# A nanobody against a Streptomyces heme-binding protein

The surface this nanobody covers on its target, a heme-binding protein from Streptomyces, is made of helices and an adjoining loop. The helices present arginine, glutamate and small side chains, while the loop is rich in aspartate. All structures and binding effects here are computed estimates that experiments would have to confirm.

Target sequence: MSNIYQPVLISHQAALQIVTSVIAEGSRRGLRLVATVVDPSLQVVAFCRADGANPLNAGSSRRAAKTACADDRPSGWMSDHDAIVLALAAGNEETNMRGGLPIRFDGVLVGGLGVGGAAPDDNEAVARAALSSVDADDPMSVA

Starting nanobody: QVQLVESGGGLVQPGRSLRLSCAASGYTVSDGSMAWYRQAPGKQRELVASIGTQGKTKYADSVKGRFTISRDNGKNTVYLQMNSLKPEDTAVYYCNVRFAGYWGQGTQVTVSS

Backbone model:
């Protein structure tokens, strides 16, 4: 075993395209959305807030991105009890809000996307569409 | 409102070619992954080809080498060039923005002697 490893991270180019795609799809749907892309260390790589979006959704999009990446599954799977307990344990960095999706290319996890600003189904649908714009794996096909 | 309108389908003999067009309004075809799906009678709809925003293409194994997806951003139109058509290609072909829920009404392609 090596004393070092080489993680695979999303590029800033793909991350920027993803958040841009979220804002554009939101506009087509009459929604003012917020999008965050994080890498596997849960650091923000790209962020965009549509003009007029509720600024509180910046935090929700960021937490959804981190949660989906860390859990390697769409956010929003927890029971109500676990959602409260885990949010406290994670210092309010984890969320049970839908709108977070893991970002994978060819089966390799490289980050997470979080979308906020609309109803849960809309946030998730827009997130899924944005991942397809960069040819990422569809995280919903194996749900 | 997003509208995708397919055209170019028809009846052709095996070995011939057709070019399908998908004219988009309310959606800029360079903003997302565009795709062609097809559905034969009694079968599930299947992905035929897709083109990403950076031009990366993907094809179903059954059409590789015969079909080409392309995009003309100036005309806001996506194309499917279908060469060496076989009876197995008979289906309704649909234009789609992948995973965004926008679909055209479809165009019939029939390959028959």
């Amino acid at each position: 075993m090596s004393n070092i490893y080489q993680p695979v991270l999303i590029s800033h180019q793909a991350a920027l395209q993803i958040v841009t795609s979220v804002i554009a799809e939101g506009s087509r749907r009459g929604l003012r959305l917020v999008a965050t892309v994080v890498d596997p260390s849960l650091q923000v790589v790209a962020f965009c807030r549509a003009d007029g979006a509720n600024p509180l959704n910046a935090g929700s999009s960021r937490r959804a991105a981190k949660t989906a990446c860390a859990d390697d599954r769409p956010s929003g799977w927890m029971s109500d009890h676990d959602a409260i307990v885990l949010a406290l344990a994670a210092g309010n960095e984890e969320t049970n809000m839908r709108g977070g999706l893991p970002i994978r290319f060819d089966g390799v996890l490289v980050g997470g996307l979080g979308v906020g600003g609309a109803a849960p189904d809309d946030n998730e649908a827009v997130a899924r569409a944005a991942l397809s714009s960069v040819d990422a794996d569809d995280p919903m096909s194996v749900a | 409102q997003v509208q995708l309108v397919e055209s170019g389908g028809g009846l052709v003999q095996p070995g011939r070619s057709l070019r399908l067009s998908c004219a988009a309004s309310g959606y800029t075809v360079s903003d997302g992954s565009m795709a062609w799906y097809r559905q034969a009678p009694g079968k599930q709809r299947e992905l035929v080809a897709s083109i990403g925003t950076q031009g990366k293409t993907k094809y179903a194994d059954s059409v590789k080498g015969r079909f080409t997806i392309s995009r003309d951003n100036g005309k806001n139109t996506v194309y499917l060039q279908m060469n060496s058509l076989k009876p197995e290609d008979t289906a309704v072909y649909y234009c789609n923005v992948r995973f965004a829920g926008y679909w055209g009404q479809g165009t019939q392609v029939t390959v028959s002697s």

Residues are numbered sequentially along each chain, with no antibody scheme. Each variant is made from the best design so far, called the parent, and compared with it. Swaps are always in the binder.

## CDR3 beside the helices

What happens to predicted affinity when A100->L is introduced into CDR3? It holds about steady. Alanine's backbone hydrogen-bonds to target R29, and leucine keeps that bond while adding packing against target E25 and A129. Elsewhere, binder T53 and Q54 trade their hydrogen bonds to target Q17 for bonds to D135, and binder R98 loses its bond to target S132. Gains and losses may cancel, and the parent is retained.

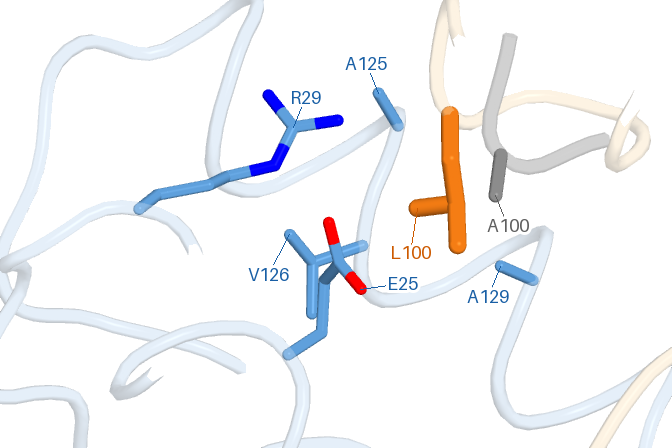
A100->L near target E25, R29 and A129, with the old side chain gray, the new one orange and target residues blue. Throughout, dashed lines are the polar contacts of just the one model drawn; the text follows the consensus of the predictions, so the two can differ.

## CDR1 and CDR2 across the helices and loop

Is G52->S/T53->P in CDR2 tolerated without loss of predicted affinity? Yes, and it even improves. Glycine only grazes target D135, whereas serine rests against it. Proline keeps threonine's packing on target S133 but gives up its hydrogen bonds to Q17 and the S133 backbone. In CDR1, binder S33 gains hydrogen bonds to target S132 and D135. A stiffer CDR2 may seat the neighboring loop better, though neither swap can be credited alone. This variant becomes the parent.

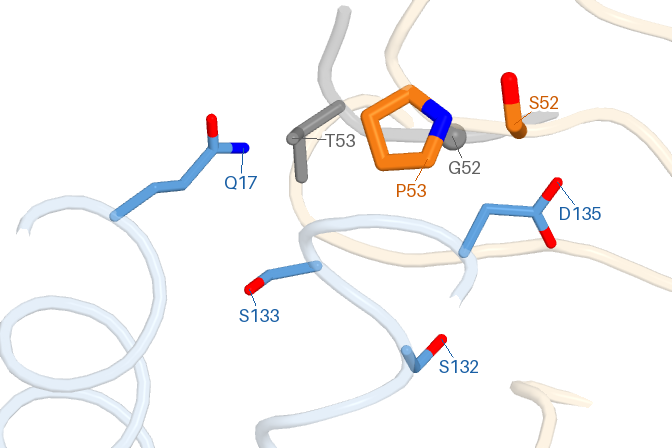
G52->S/T53->P beside target Q17, S132, S133 and D135.

Does the Y27->E variant show enhanced predicted affinity over the parent? No, it is greatly diminished. Tyrosine in CDR1 lies against target R28, and an aromatic ring suits arginine's flat, charged end. Glutamate might seem a natural partner too, but the variant has no reliably modelled placement. The ring probably matters more than an opposite charge, which binder D31 already supplies to R28.

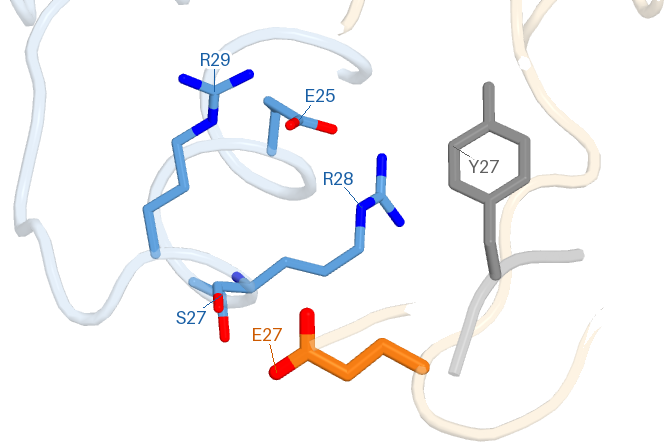
Y27->E overlaid on the parent's pose, near target E25, R28 and R29.

With Q54->E in CDR2, is binding predicted to tighten or loosen? Seemingly neither. In this parent, glutamine only brushes target Q17, S133 and V134, and glutamate only brushes S133. A side chain so lightly engaged can plausibly take on a charge at little cost or benefit. Glutamine stays.

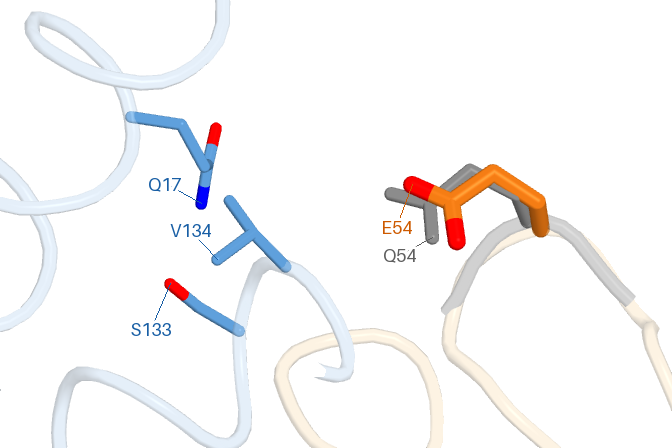
Q54->E beside target Q17, S133 and V134.

## The patch between R128 and D138

What happens to predicted affinity when F99->M is introduced into CDR3? It rises sharply. Phenylalanine packs against target R128, L131, S132 and D138, and methionine meets the same residues, so the contacts alone do not explain the gain. A flexible, unbranched chain may follow this uneven surface better than a rigid ring. M99 is carried forward.

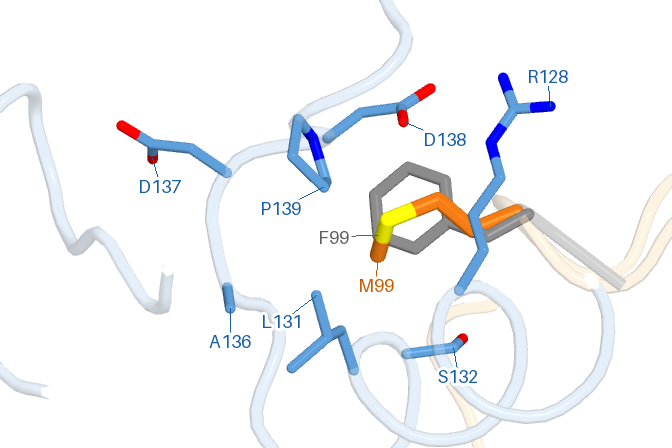
F99->M among target R128, L131, S132 and D138.

Is M99->W tolerated without loss of predicted affinity? No, much of it is lost. Methionine's fit against target R128, L131, S132 and D138 gives way to a complex that cannot be modelled with confidence. Tryptophan is larger and stiffer, and it may be too bulky for a site that prefers methionine even to phenylalanine.

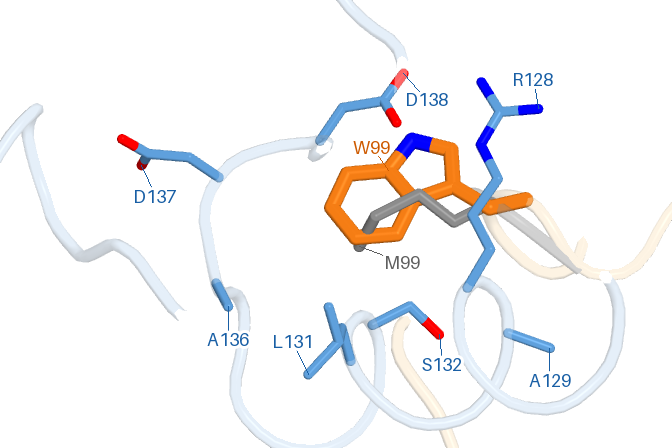
M99->W among target R128, L131, S132 and D138.

## Contacts around D135, E25 and R28

Does the S52->Y variant show enhanced predicted affinity over the parent? No, it is much diminished. This CDR2 position packs against target D135 whether it holds serine or tyrosine, so the contacts leave the drop unexplained. One possibility is that a large ring crowds the aspartate, where a small polar side chain sits comfortably.

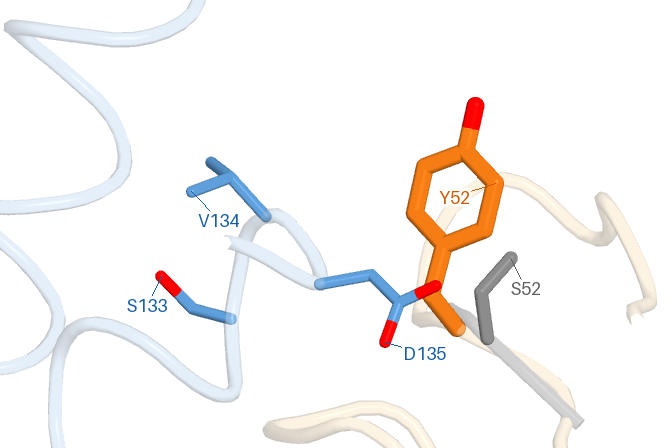
S52->Y beside target S133, V134 and D135.

With M99->T/Y102->F in CDR3, is binding predicted to tighten or loosen? It loosens greatly, by the look of it, and no dependable pose emerges. Threonine is short and branched, and is unlikely to span methionine's patch from target R128 to D138. Binder Y102 both packs on and hydrogen-bonds to target E25, and phenylalanine lacks the hydroxyl for such a bond. Either swap, or both, could be responsible.

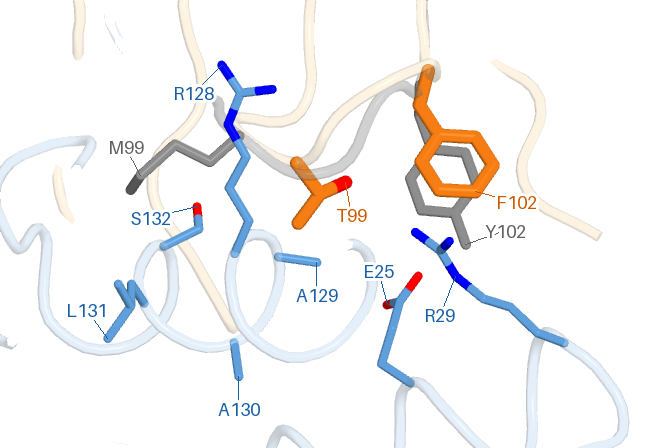
M99->T/Y102->F overlaid on the parent's pose, near target E25, R128, L131 and S132.

What happens to predicted affinity when Y27->S is introduced into CDR1? It falls steeply. Serine keeps a hydroxyl but removes the ring that covers target R28, and the variant's position on the target becomes uncertain. Since neutral serine fares badly just as glutamate does, the missing ring is a likelier cause than any added charge.

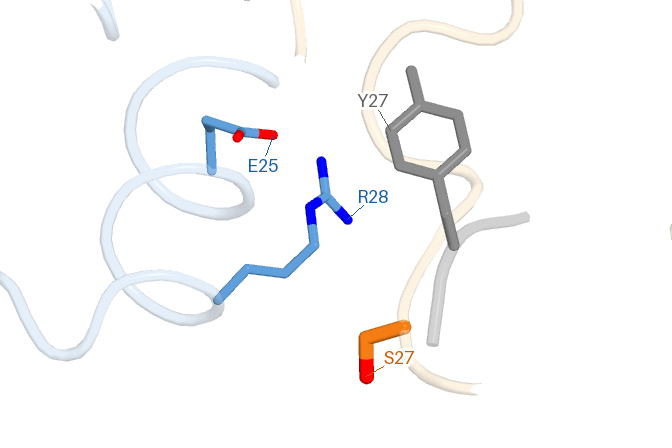
Y27->S overlaid on the parent's pose, near target E25 and R28.

Is S33->T in CDR1 tolerated without loss of predicted affinity? Yes, and it improves. Serine hydrogen-bonds to target S132, including backbone to backbone, and to D135. Threonine preserves all of this and also packs against D135, while binder Q54 gains a hydrogen bond to the target's S133 backbone. The added methyl group seems to fill space without sacrificing the hydroxyl. This variant is the new parent.

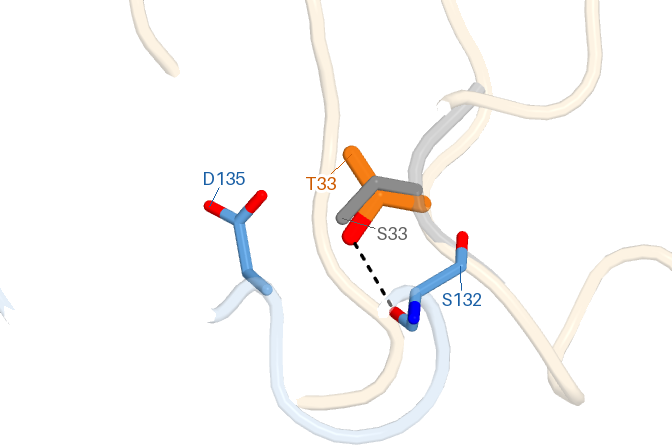
S33->T beside target S132 and D135.

## The helical face and its surroundings

Does the A100->V variant show enhanced predicted affinity over the parent? No, it is diminished. Here in CDR3, alanine packs against target A129 and bonds to R29 through its backbone. Valine keeps the packing but loses the bond, and binder Y102 stops packing on target E25. Size alone is an unlikely cause, since the larger leucine is tolerated in the starting design. Valine's branch next to the backbone may instead disturb the loop.

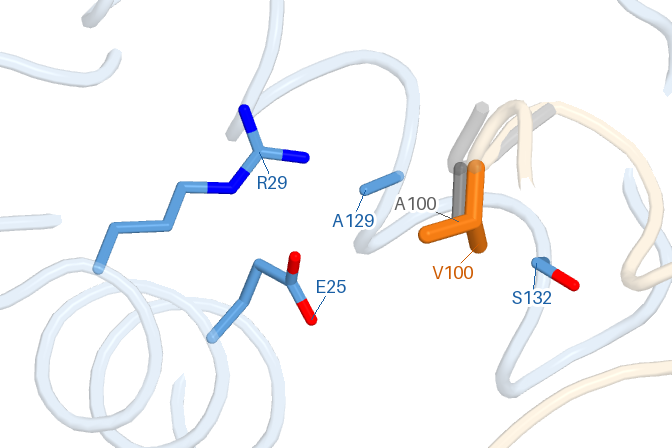
A100->V near target E25, R29, A129 and S132.

With Y27->E in a parent that now carries T33 and M99, is binding predicted to tighten or loosen? It appears to loosen greatly, as before. Tyrosine still rests on target R28 in the parent, and the glutamate variant again has no trustworthy pose. Improvements elsewhere do not seem to make this CDR1 ring dispensable.

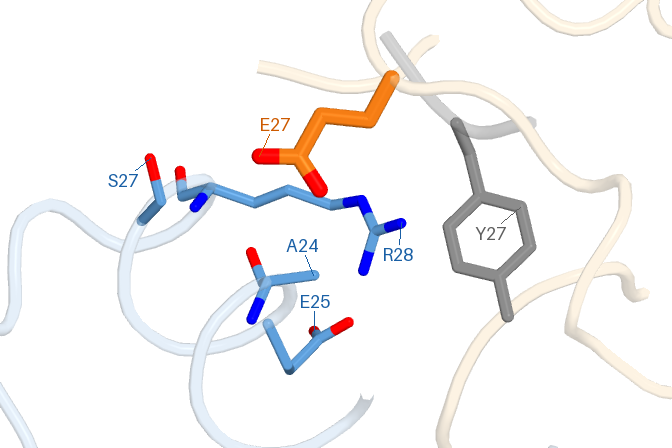
Y27->E overlaid on the T33 parent's pose, near target E25 and R28.

What happens to predicted affinity when V97->A is introduced at the base of CDR3? It falls heavily, and the binder can no longer be placed with assurance. Valine makes only glancing contact with target S132, too little to account for this. It may instead support the loop from within, positioning binder R98, M99 and A100 in a way that the smaller alanine cannot.

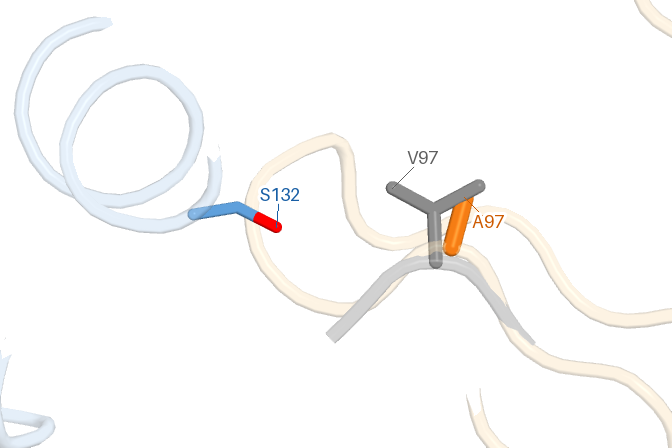
V97->A overlaid on the parent's pose, beside target S132.

## Where the helix meets the acidic loop

Is M99->W tolerated without loss of predicted affinity now that T33 is present? No, the loss is again large. This time there is a pose to inspect: tryptophan touches target R128, L131, S132 and D138 as methionine does, and adds a hydrogen bond to the A136 backbone. However, binder R98 loses its own bond to that backbone and its salt bridge with target D135, and binder Q54 loses its bond to target S133. The bulky ring appears to gain its contact at the expense of other CDR residues.

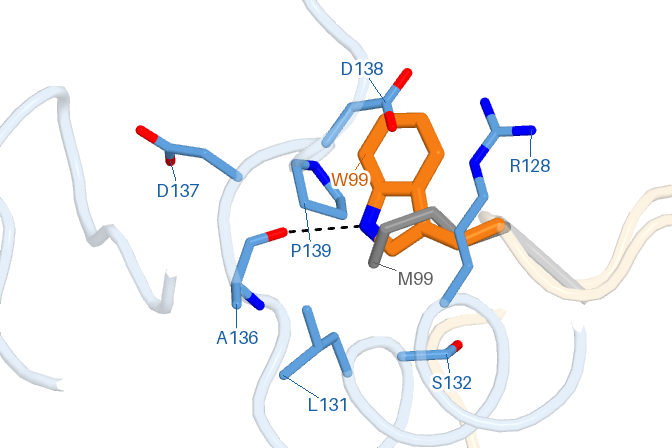
M99->W in the T33 parent, among target R128, L131, S132, A136 and D138.

## The outer contacts

Does the Y27->N/Y102->L variant show enhanced predicted affinity over the parent? No, it is far lower, with no credible pose. Asparagine removes the CDR1 ring that lies on target R28, and leucine removes the CDR3 ring and hydroxyl that engage target E25. The other swaps at position 27 suggest that the first change could be enough, so the separate cost of leucine is unknown.

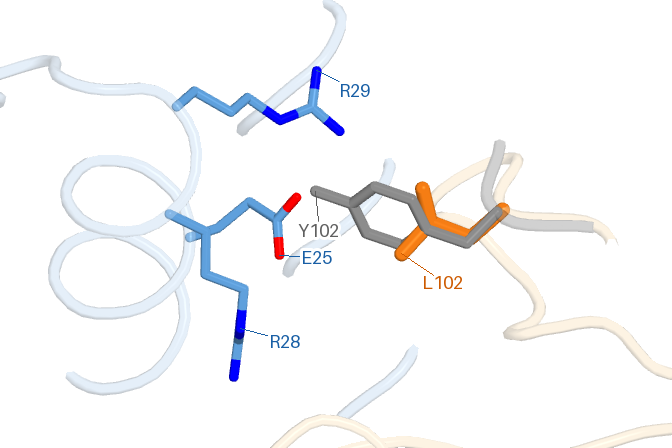
The Y102->L swap overlaid on the parent's pose, near target E25, R28 and R29.

With P53->K in CDR2, is binding predicted to tighten or loosen? It loosens, by the look of it. Proline sits against target S133, whereas lysine only skims S133 and Q17. Binder Q54 shifts its hydrogen bond from the target's S133 backbone to Q17. A long, flexible side chain probably gives up both proline's close fit and its restraint on the loop, so proline stays.

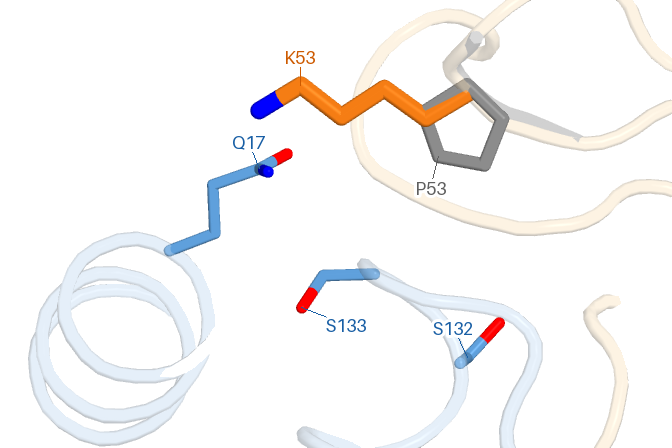
P53->K beside target Q17, S132 and S133.

## What this surface asks of a binder

The best design carries S33->T/G52->S/T53->P/F99->M. It is predicted to bind far better than the starting nanobody, and its interface is modelled with confidence.

Final nanobody: QVQLVESGGGLVQPGRSLRLSCAASGYTVSDGTMAWYRQAPGKQRELVASISPQGKTKYADSVKGRFTISRDNGKNTVYLQMNSLKPEDTAVYYCNVRMAGYWGQGTQVTVSS

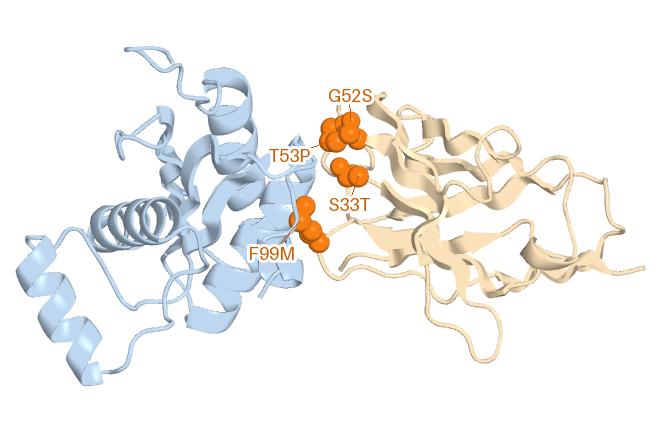
The whole final complex, with the target pale blue, the binder pale orange and the side chains that differ from the start shown as orange spheres.

Around target S132, S133 and D135, the predictions favor compact side chains. Binder T33 combines hydrogen bonding with close packing, and S52 and P53 work well as a pair. Binder K58 and R98 form salt bridges with D135, although neither is varied here. Position 54 accepts glutamine or glutamate about equally.

On the patch formed by target R128, L131, S132 and D138, they favor a flexible, hydrophobic methionine at binder position 99. Nearby, they favor keeping V97 and a residue at 100 that preserves the backbone bond to target R29, as alanine and leucine do. Target R28 is best met by the ring of binder Y27, alongside the salt bridge from D31. Binder Y102 on target E25 also looks worth keeping, though it is only ever changed together with another residue.

The predictions argue against small or acidic replacements for Y27, bulky rings such as tyrosine at 52 or tryptophan at 99, lysine at 53, alanine at 97 and valine at 100. They favor modest swaps that improve the fit while leaving the surrounding hydrogen bonds and salt bridges in place.